Engineer: The target is a DUF1778 domain-containing protein: MTVLKKQRIDLRLTPDDKSMIEEAAALTNQSMTQFMVSSASAHAAEVIEQHRRLQLNEESWNQVMEAISNPPEPNERLRQAARRLRDME

The starting minibinder, of 92 residues, is: MSLVDFLLRAGKAIARIIEDAKGTNLKVEKLEPEFDRESKRVAIVLVIGFVEDGEVKARATIKFEYRVENYGPKHEELVQVMVDEIREMNND

Modelled complex:
Amino acid sequence: MTVLKKQRIDLRLTPDDKSMIEEAAALTNQSMTQFMVSSASAHAAEVIEQHRRLQLNEESWNQVMEAISNPPEPNERLRQAARRLRDME
Amino acid sequence: MSLVDFLLRAGKAIARIIEDAKGTNLKVEKLEPEFDRESKRVAIVLVIGFVEDGEVKARATIKFEYRVENYGPKHEELVQVMVDEIREMNND
């Protein structure tokens, strides 16, 4: 059974940043805390997902490059294809 | 290196790529011969897509190219045979 606990973060903002965030929160009918949490959480999800996609692409691409650089031994179908091609030469 | 040796080498690499792609987010989108009679080059062109959420998000094109000294229709036939064999492996 999971017990949920809230964590505390203390932030210090420049006056300009604070004013801008307060204005945006008010325009969207949110408290400053609600606005900051929702905005940061949405952005965090995007960043995490982007890095996950980049990691998957990199691993897959490395496997492709490895196959090109160090081709494995041919399977039986490829050996048969090679014999056919040599007979056609 | 002869053309047939080249085709076998390219085929080995492509067959490994096709096998490695199974059960992953990679898709072999295109596997085609390419013939350039002016430059006397033959190639196998492989296009790989990265799929996420049912959409191709990125593509890579890999060209296995070979220069032929006495270019003729026989060379194109040899390339086509290898491409056809690899395509059948991709469909299996």

Where do they meet?

Analyst: Binder helix 1 follows the target's P71–P74 loop and flanking helices. The binder's strands cover target N57 to I68, while helix 2 lies along target R77 to M88. All structures and binding effects here are computed, not measured.

Engineer: What does R9K/E52D/M89Q do? Binder R9 touches target P71, E52 forms a salt bridge with target R53, and M89 meets target R77 and L78.

Analyst: Predicted binding is weaker, and no reliable pose emerges. Shorter charged side chains and a polar replacement for methionine may each cost something, but their effects can't be separated.

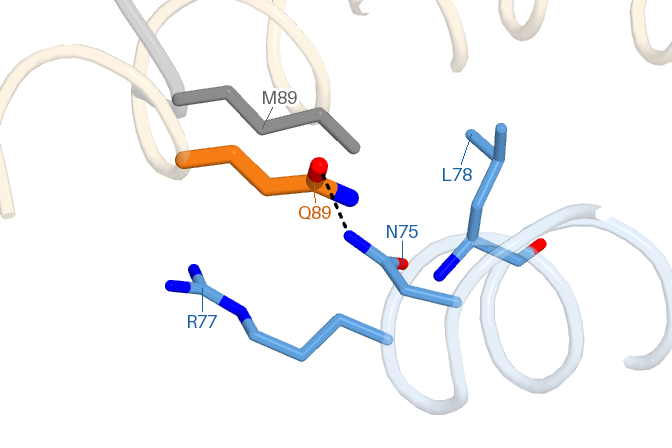
Binder M89Q beside target N75, R77 and L78, with the old side chain gray, the new one orange and target residues blue. The close-ups each come from a single predicted structure, whose polar contacts are dashed; a bond that most other predictions lack is treated as absent in the text.

Engineer: And F50D, on strand 2, where phenylalanine rests against target N57?

Analyst: It is predicted to improve binding and becomes the baseline, the design that further variants build on and are compared with. Aspartate only grazes target L56, N57 and S60. Binder R16 and D20 gain hydrogen bonds to target N70 and Q63, although the R53 salt bridge and a hydrogen bond to S60 disappear. This polar edge may prefer a small polar neighbor.

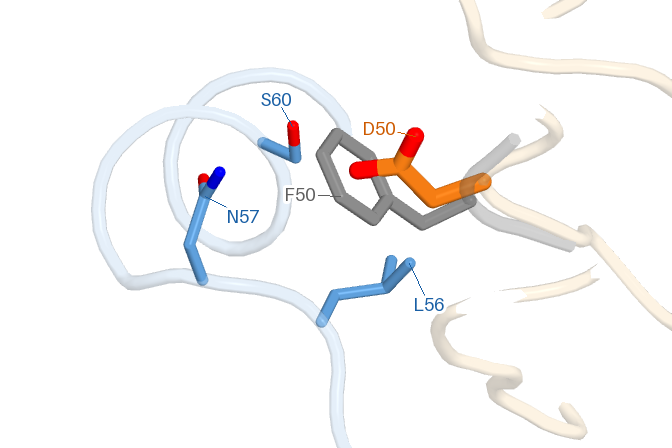
F50D near target L56, N57 and S60, with the old binder laid onto the new pose.

Engineer: What about V4L/K12S/I48L? Binder V4 touches target L85, R86 and E89, K12 meets target P71 and P74, and I48 meets target V64.

Analyst: The combination is predicted to impair binding. L4 keeps its partners, S12 shifts to target P72, and L48 hardly reaches V64. Binder D5 also loses its salt bridge to target R86, so several small losses may add up.

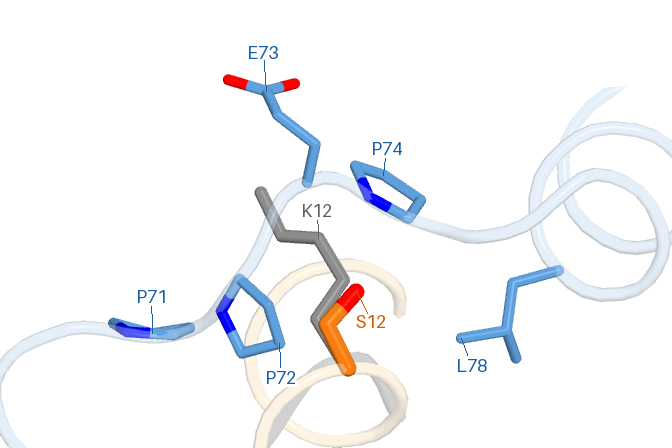
K12S beside target P71–P74 and L78.

Engineer: How does D20S/L26T/K57L fare? Binder D20 contacts target Q63, L26 lies against target S60, and K57 skims target L54.

Analyst: Predicted binding is far weaker, with no dependable pose. Shortening L26 might remove useful packing, but nothing isolates that mutation.

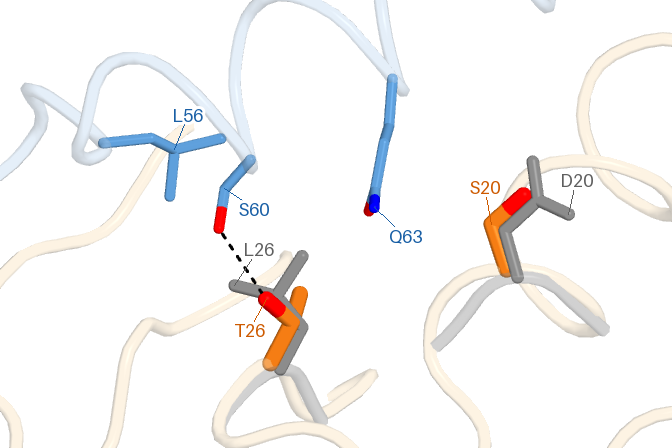
L26T and D20S near target L56, S60 and Q63.

Engineer: On helix 2, E85 touches target A81 and pairs with target R77. What happens with E85W?

Analyst: It is predicted to destabilize the complex. Tryptophan reaches target R77, L78 and A81, but the salt bridge goes, and binder M82 and M89 lose target L78. The ring may crowd out its neighbors.

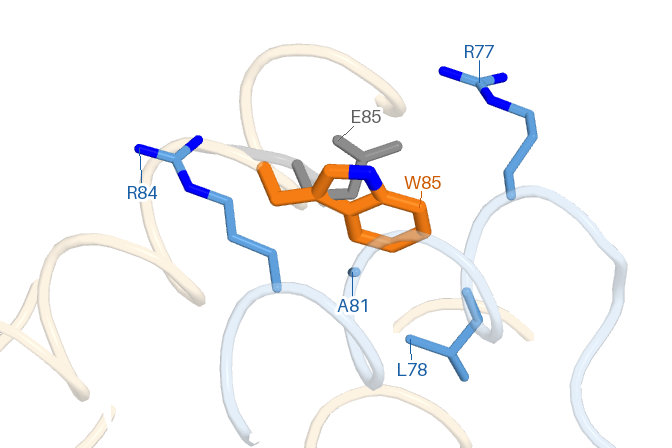
E85W among target R77, L78, A81 and R84.

Engineer: And V4K/V56L/E77M? Binder V4 sits against target L85, R86 and E89, V56 grazes target L54, and E77 touches target M88.

Analyst: This is predicted to be very damaging, and the binder can't be placed reliably. Lysine beside target L85 and the positive R86 is one plausible cause.

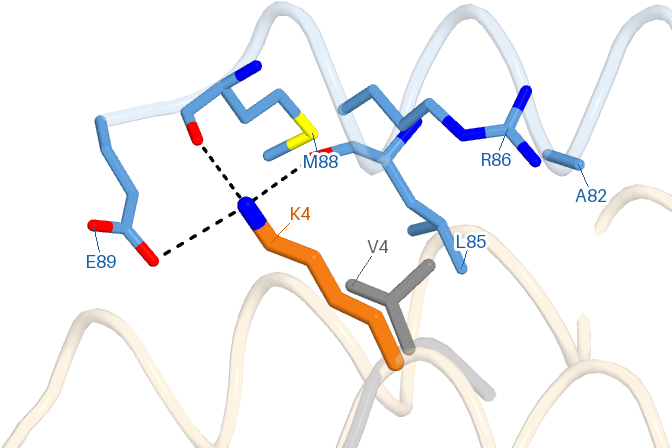
V4K near target A82, L85, R86, M88 and E89.

Engineer: What of A60M, on strand 3, where alanine meets target L56 and W61?

Analyst: Predicted binding is weaker. Methionine keeps only W61, and the hydrogen bonds to target N70 and Q63 vanish, though the R53 salt bridge returns. Extra bulk may shift the binder's seating.

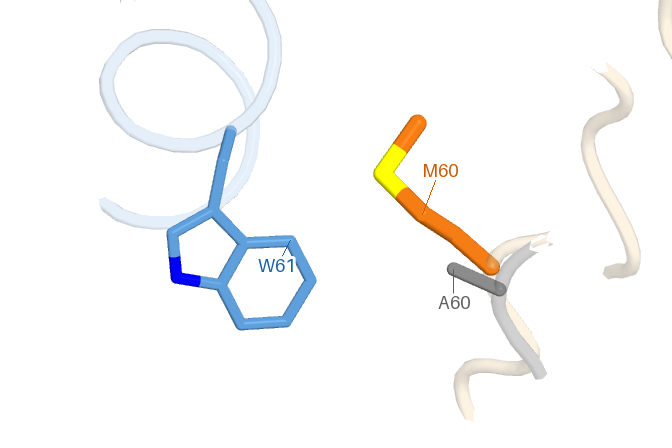
A60M against target W61, with the old binder laid onto the new pose.

Engineer: On helix 1, D20 touches target Q63 and makes a backbone hydrogen bond to it. What does D20I do?

Analyst: It is predicted to stabilize the complex and joins the baseline. Isoleucine contacts target Q63 and V64, plausibly extending the hydrophobic face. Hydrogen bonds to Q63 and N70 go, while binder R9 gains one to the backbone of target S69.

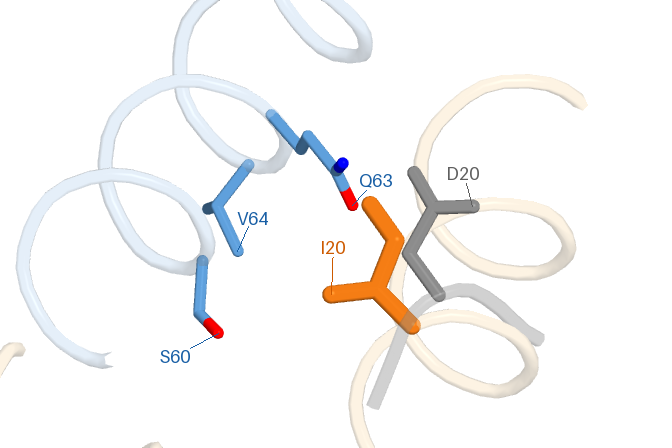
D20I near target S60, Q63 and V64, with the old binder laid onto the new pose.

Engineer: How about R16L/L26M/D50M? Binder R16 touches target A67 and P72, L26 covers target S60 and W61, and D50 now hydrogen-bonds to target N57.

Analyst: Predicted binding is much weaker. L16 keeps its partners, M26 trades W61 for V64, and M50 moves onto W61. Losing aspartate's hydrogen bond may contribute, although binder N25 picks up N57.

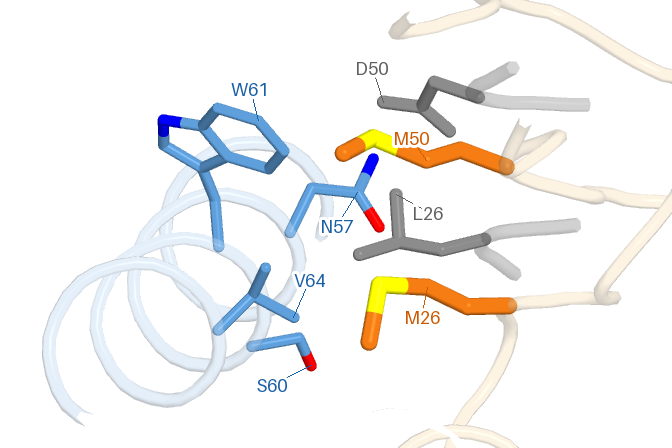
L26M and D50M beside target N57, S60, W61 and V64.

Engineer: And I20R/A60Y/V81I? Binder I20 meets target Q63 and V64, A60 faces target W61, and V81 touches target R84, L85 and M88.

Analyst: The variant is predicted to impair binding severely, leaving no trustworthy pose. Crowding by tyrosine would fit the A60M result, but either accompanying mutation could also matter.

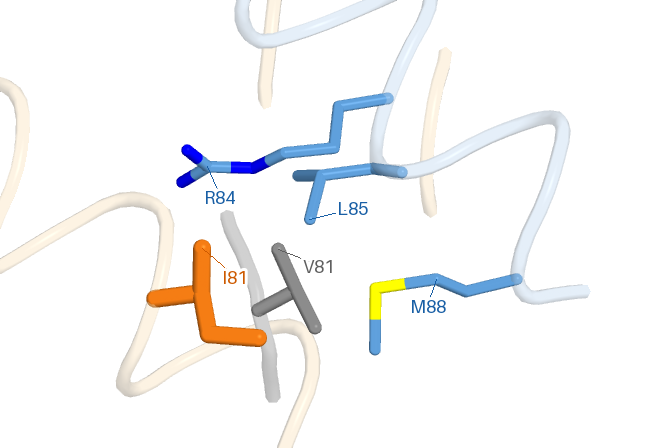
V81I among target R84, L85 and M88.

Engineer: Binder E88 only brushes target R77. What does E88Q change?

Analyst: It is predicted to be tolerated, with no clear gain, so E88 stays. Glutamine hydrogen-bonds to R77, perhaps offsetting the lost charge attraction.

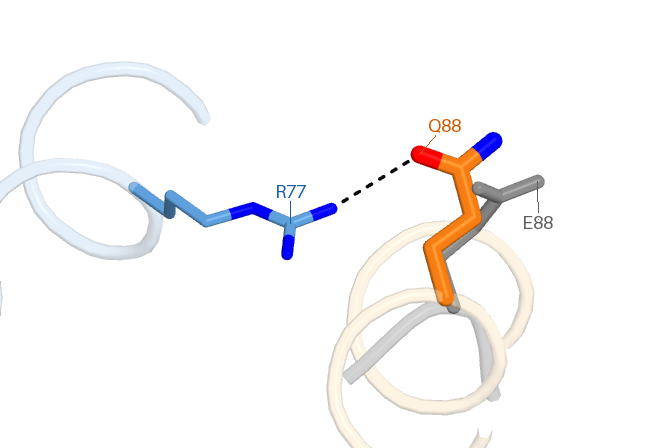
E88Q beside target R77.

Engineer: What about K12F, where lysine lies against target P71, P74 and L78?

Analyst: Predicted binding is far weaker. There is no reliable pose to explain why, but a rigid ring may not fit against this proline-rich loop.

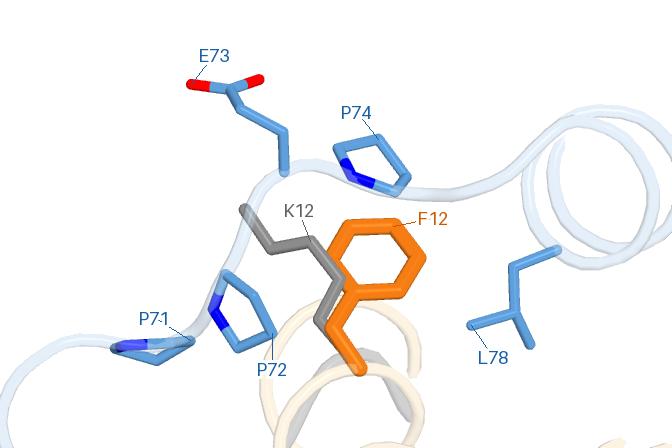
K12F beside target P71–P74 and L78.

Engineer: And K12S/D50F/M82I? Binder K12 has those same contacts, D50 bonds to target N57, and M82 spans target L78 and L85.

Analyst: Together they are predicted to be damaging. S12 touches only target P72, F50 moves to W61, and I82 keeps only L85. Reduced coverage of target L78 is a possible cause.

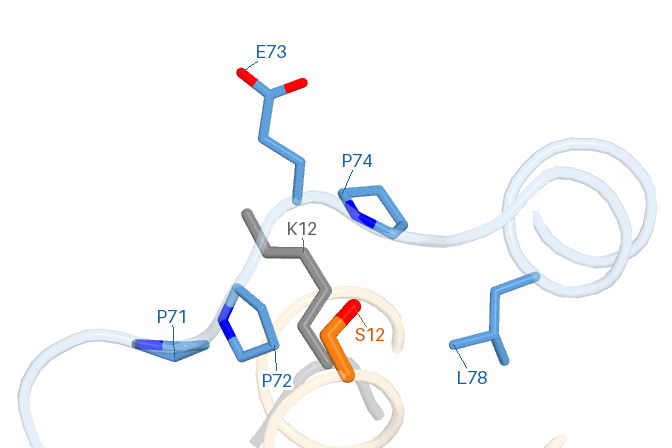
K12S near target P71–P74 and L78.

Engineer: How does I17L/D50L/V81I compare? Binder I17 touches target V64 and I68, D50 bonds to target N57, and V81 meets target R84, L85 and M88.

Analyst: It is predicted to destabilize the complex greatly. L17 trades I68 for A67, L50 touches N57 without the hydrogen bond, and I81 loses R84. Shape and polarity may both matter, but no mutation can be singled out.

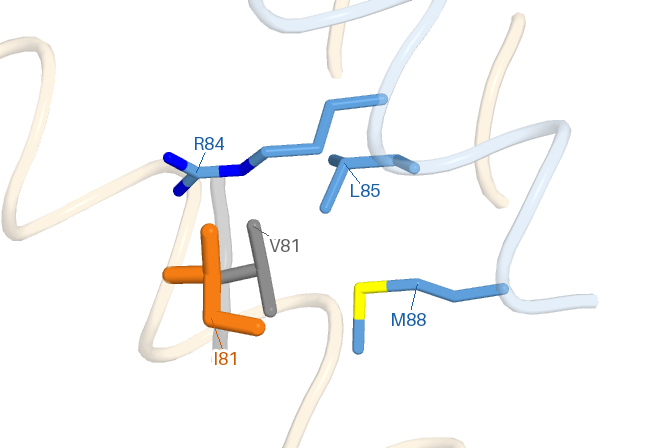
V81I beside target R84, L85 and M88.

Engineer: What of R9I/K12V/A13K? All three binder residues touch target P71. R9 also bonds to target S69, and K12 reaches target P74 and L78.

Analyst: Predicted binding is about unchanged, so the baseline stays. I9 has no steady partner, but V12 keeps lysine's contacts and adds P72, while K13 hydrogen-bonds to the backbone of target I68. Gains and losses may cancel.

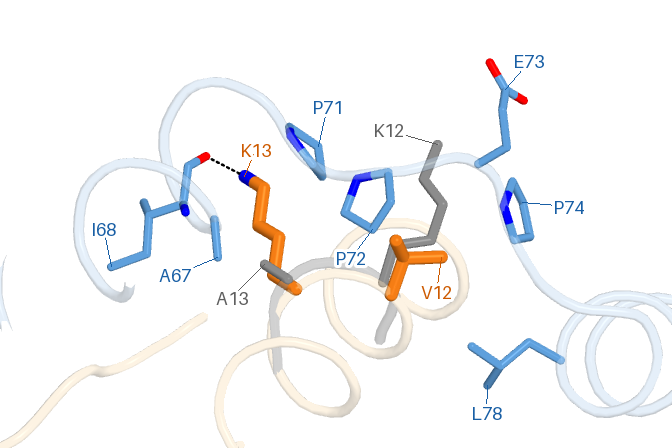
K12V and A13K near target A67, I68, P71–P74 and L78.

Engineer: And A13S/L78M/I86L? Binder A13 touches target P71, binder L78 meets target L85 and M88, and I86 has no steady target contact.

Analyst: This variant is predicted to be advantageous and becomes the baseline. S13 hydrogen-bonds to the backbone of target A67, M78 keeps leucine's partners, and L86 grazes target L78. The new hydrogen bond may help, though its share is unknown.

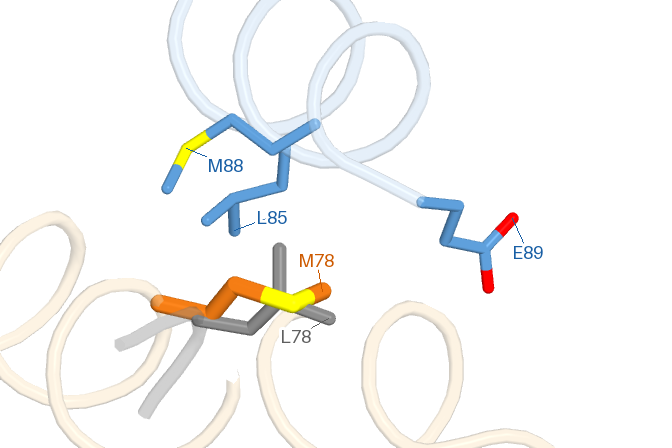
Binder L78M beside target L85, M88 and E89.

Engineer: Which design comes out best overall?

Analyst: The one carrying A13S/D20I/F50D/L78M/I86L, whose predicted binding is far stronger than the start's: MSLVDFLLRAGKSIARIIEIAKGTNLKVEKLEPEFDRESKRVAIVLVIGDVEDGEVKARATIKFEYRVENYGPKHEEMVQVMVDELREMNND

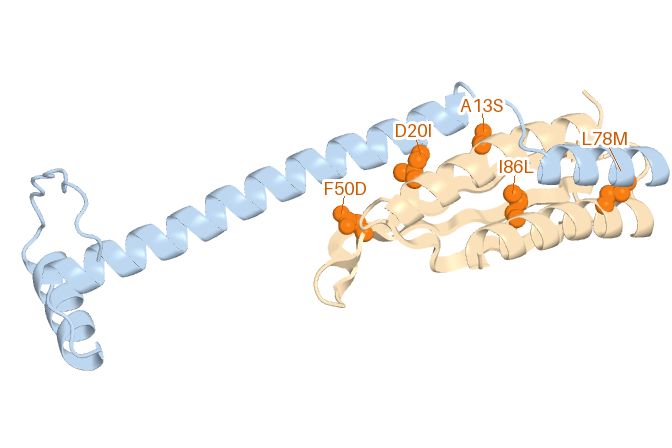
The final complex, with the target pale blue, the binder pale orange and side chains that differ from the start as orange spheres.

Engineer: What does this target want from a binder?

Analyst: The predictions favor closely fitted hydrophobic side chains over two patches. Binder I17, I20, L26, I48, A60 and I62 cover target W61, V64 and I68. Binder V4, L7, L8, M78, V81, M82 and M89 cover the helix running through target L78 and L85.

Around these, they favor polar partners: binder D50 for target N57, and R9 and S13 for the target's backbone. Acidic binder residues pair with target arginines, D5 with R86, E52 with R53, and E85, E88 and D92 with R77, though glutamine also serves at 88.

Single mutations give the clearest guidance, favoring aspartate over phenylalanine at binder position 50 and isoleucine over aspartate at 20. They argue against an aromatic ring at 12, added bulk at 60, and trading the salt bridge at 85 for tryptophan.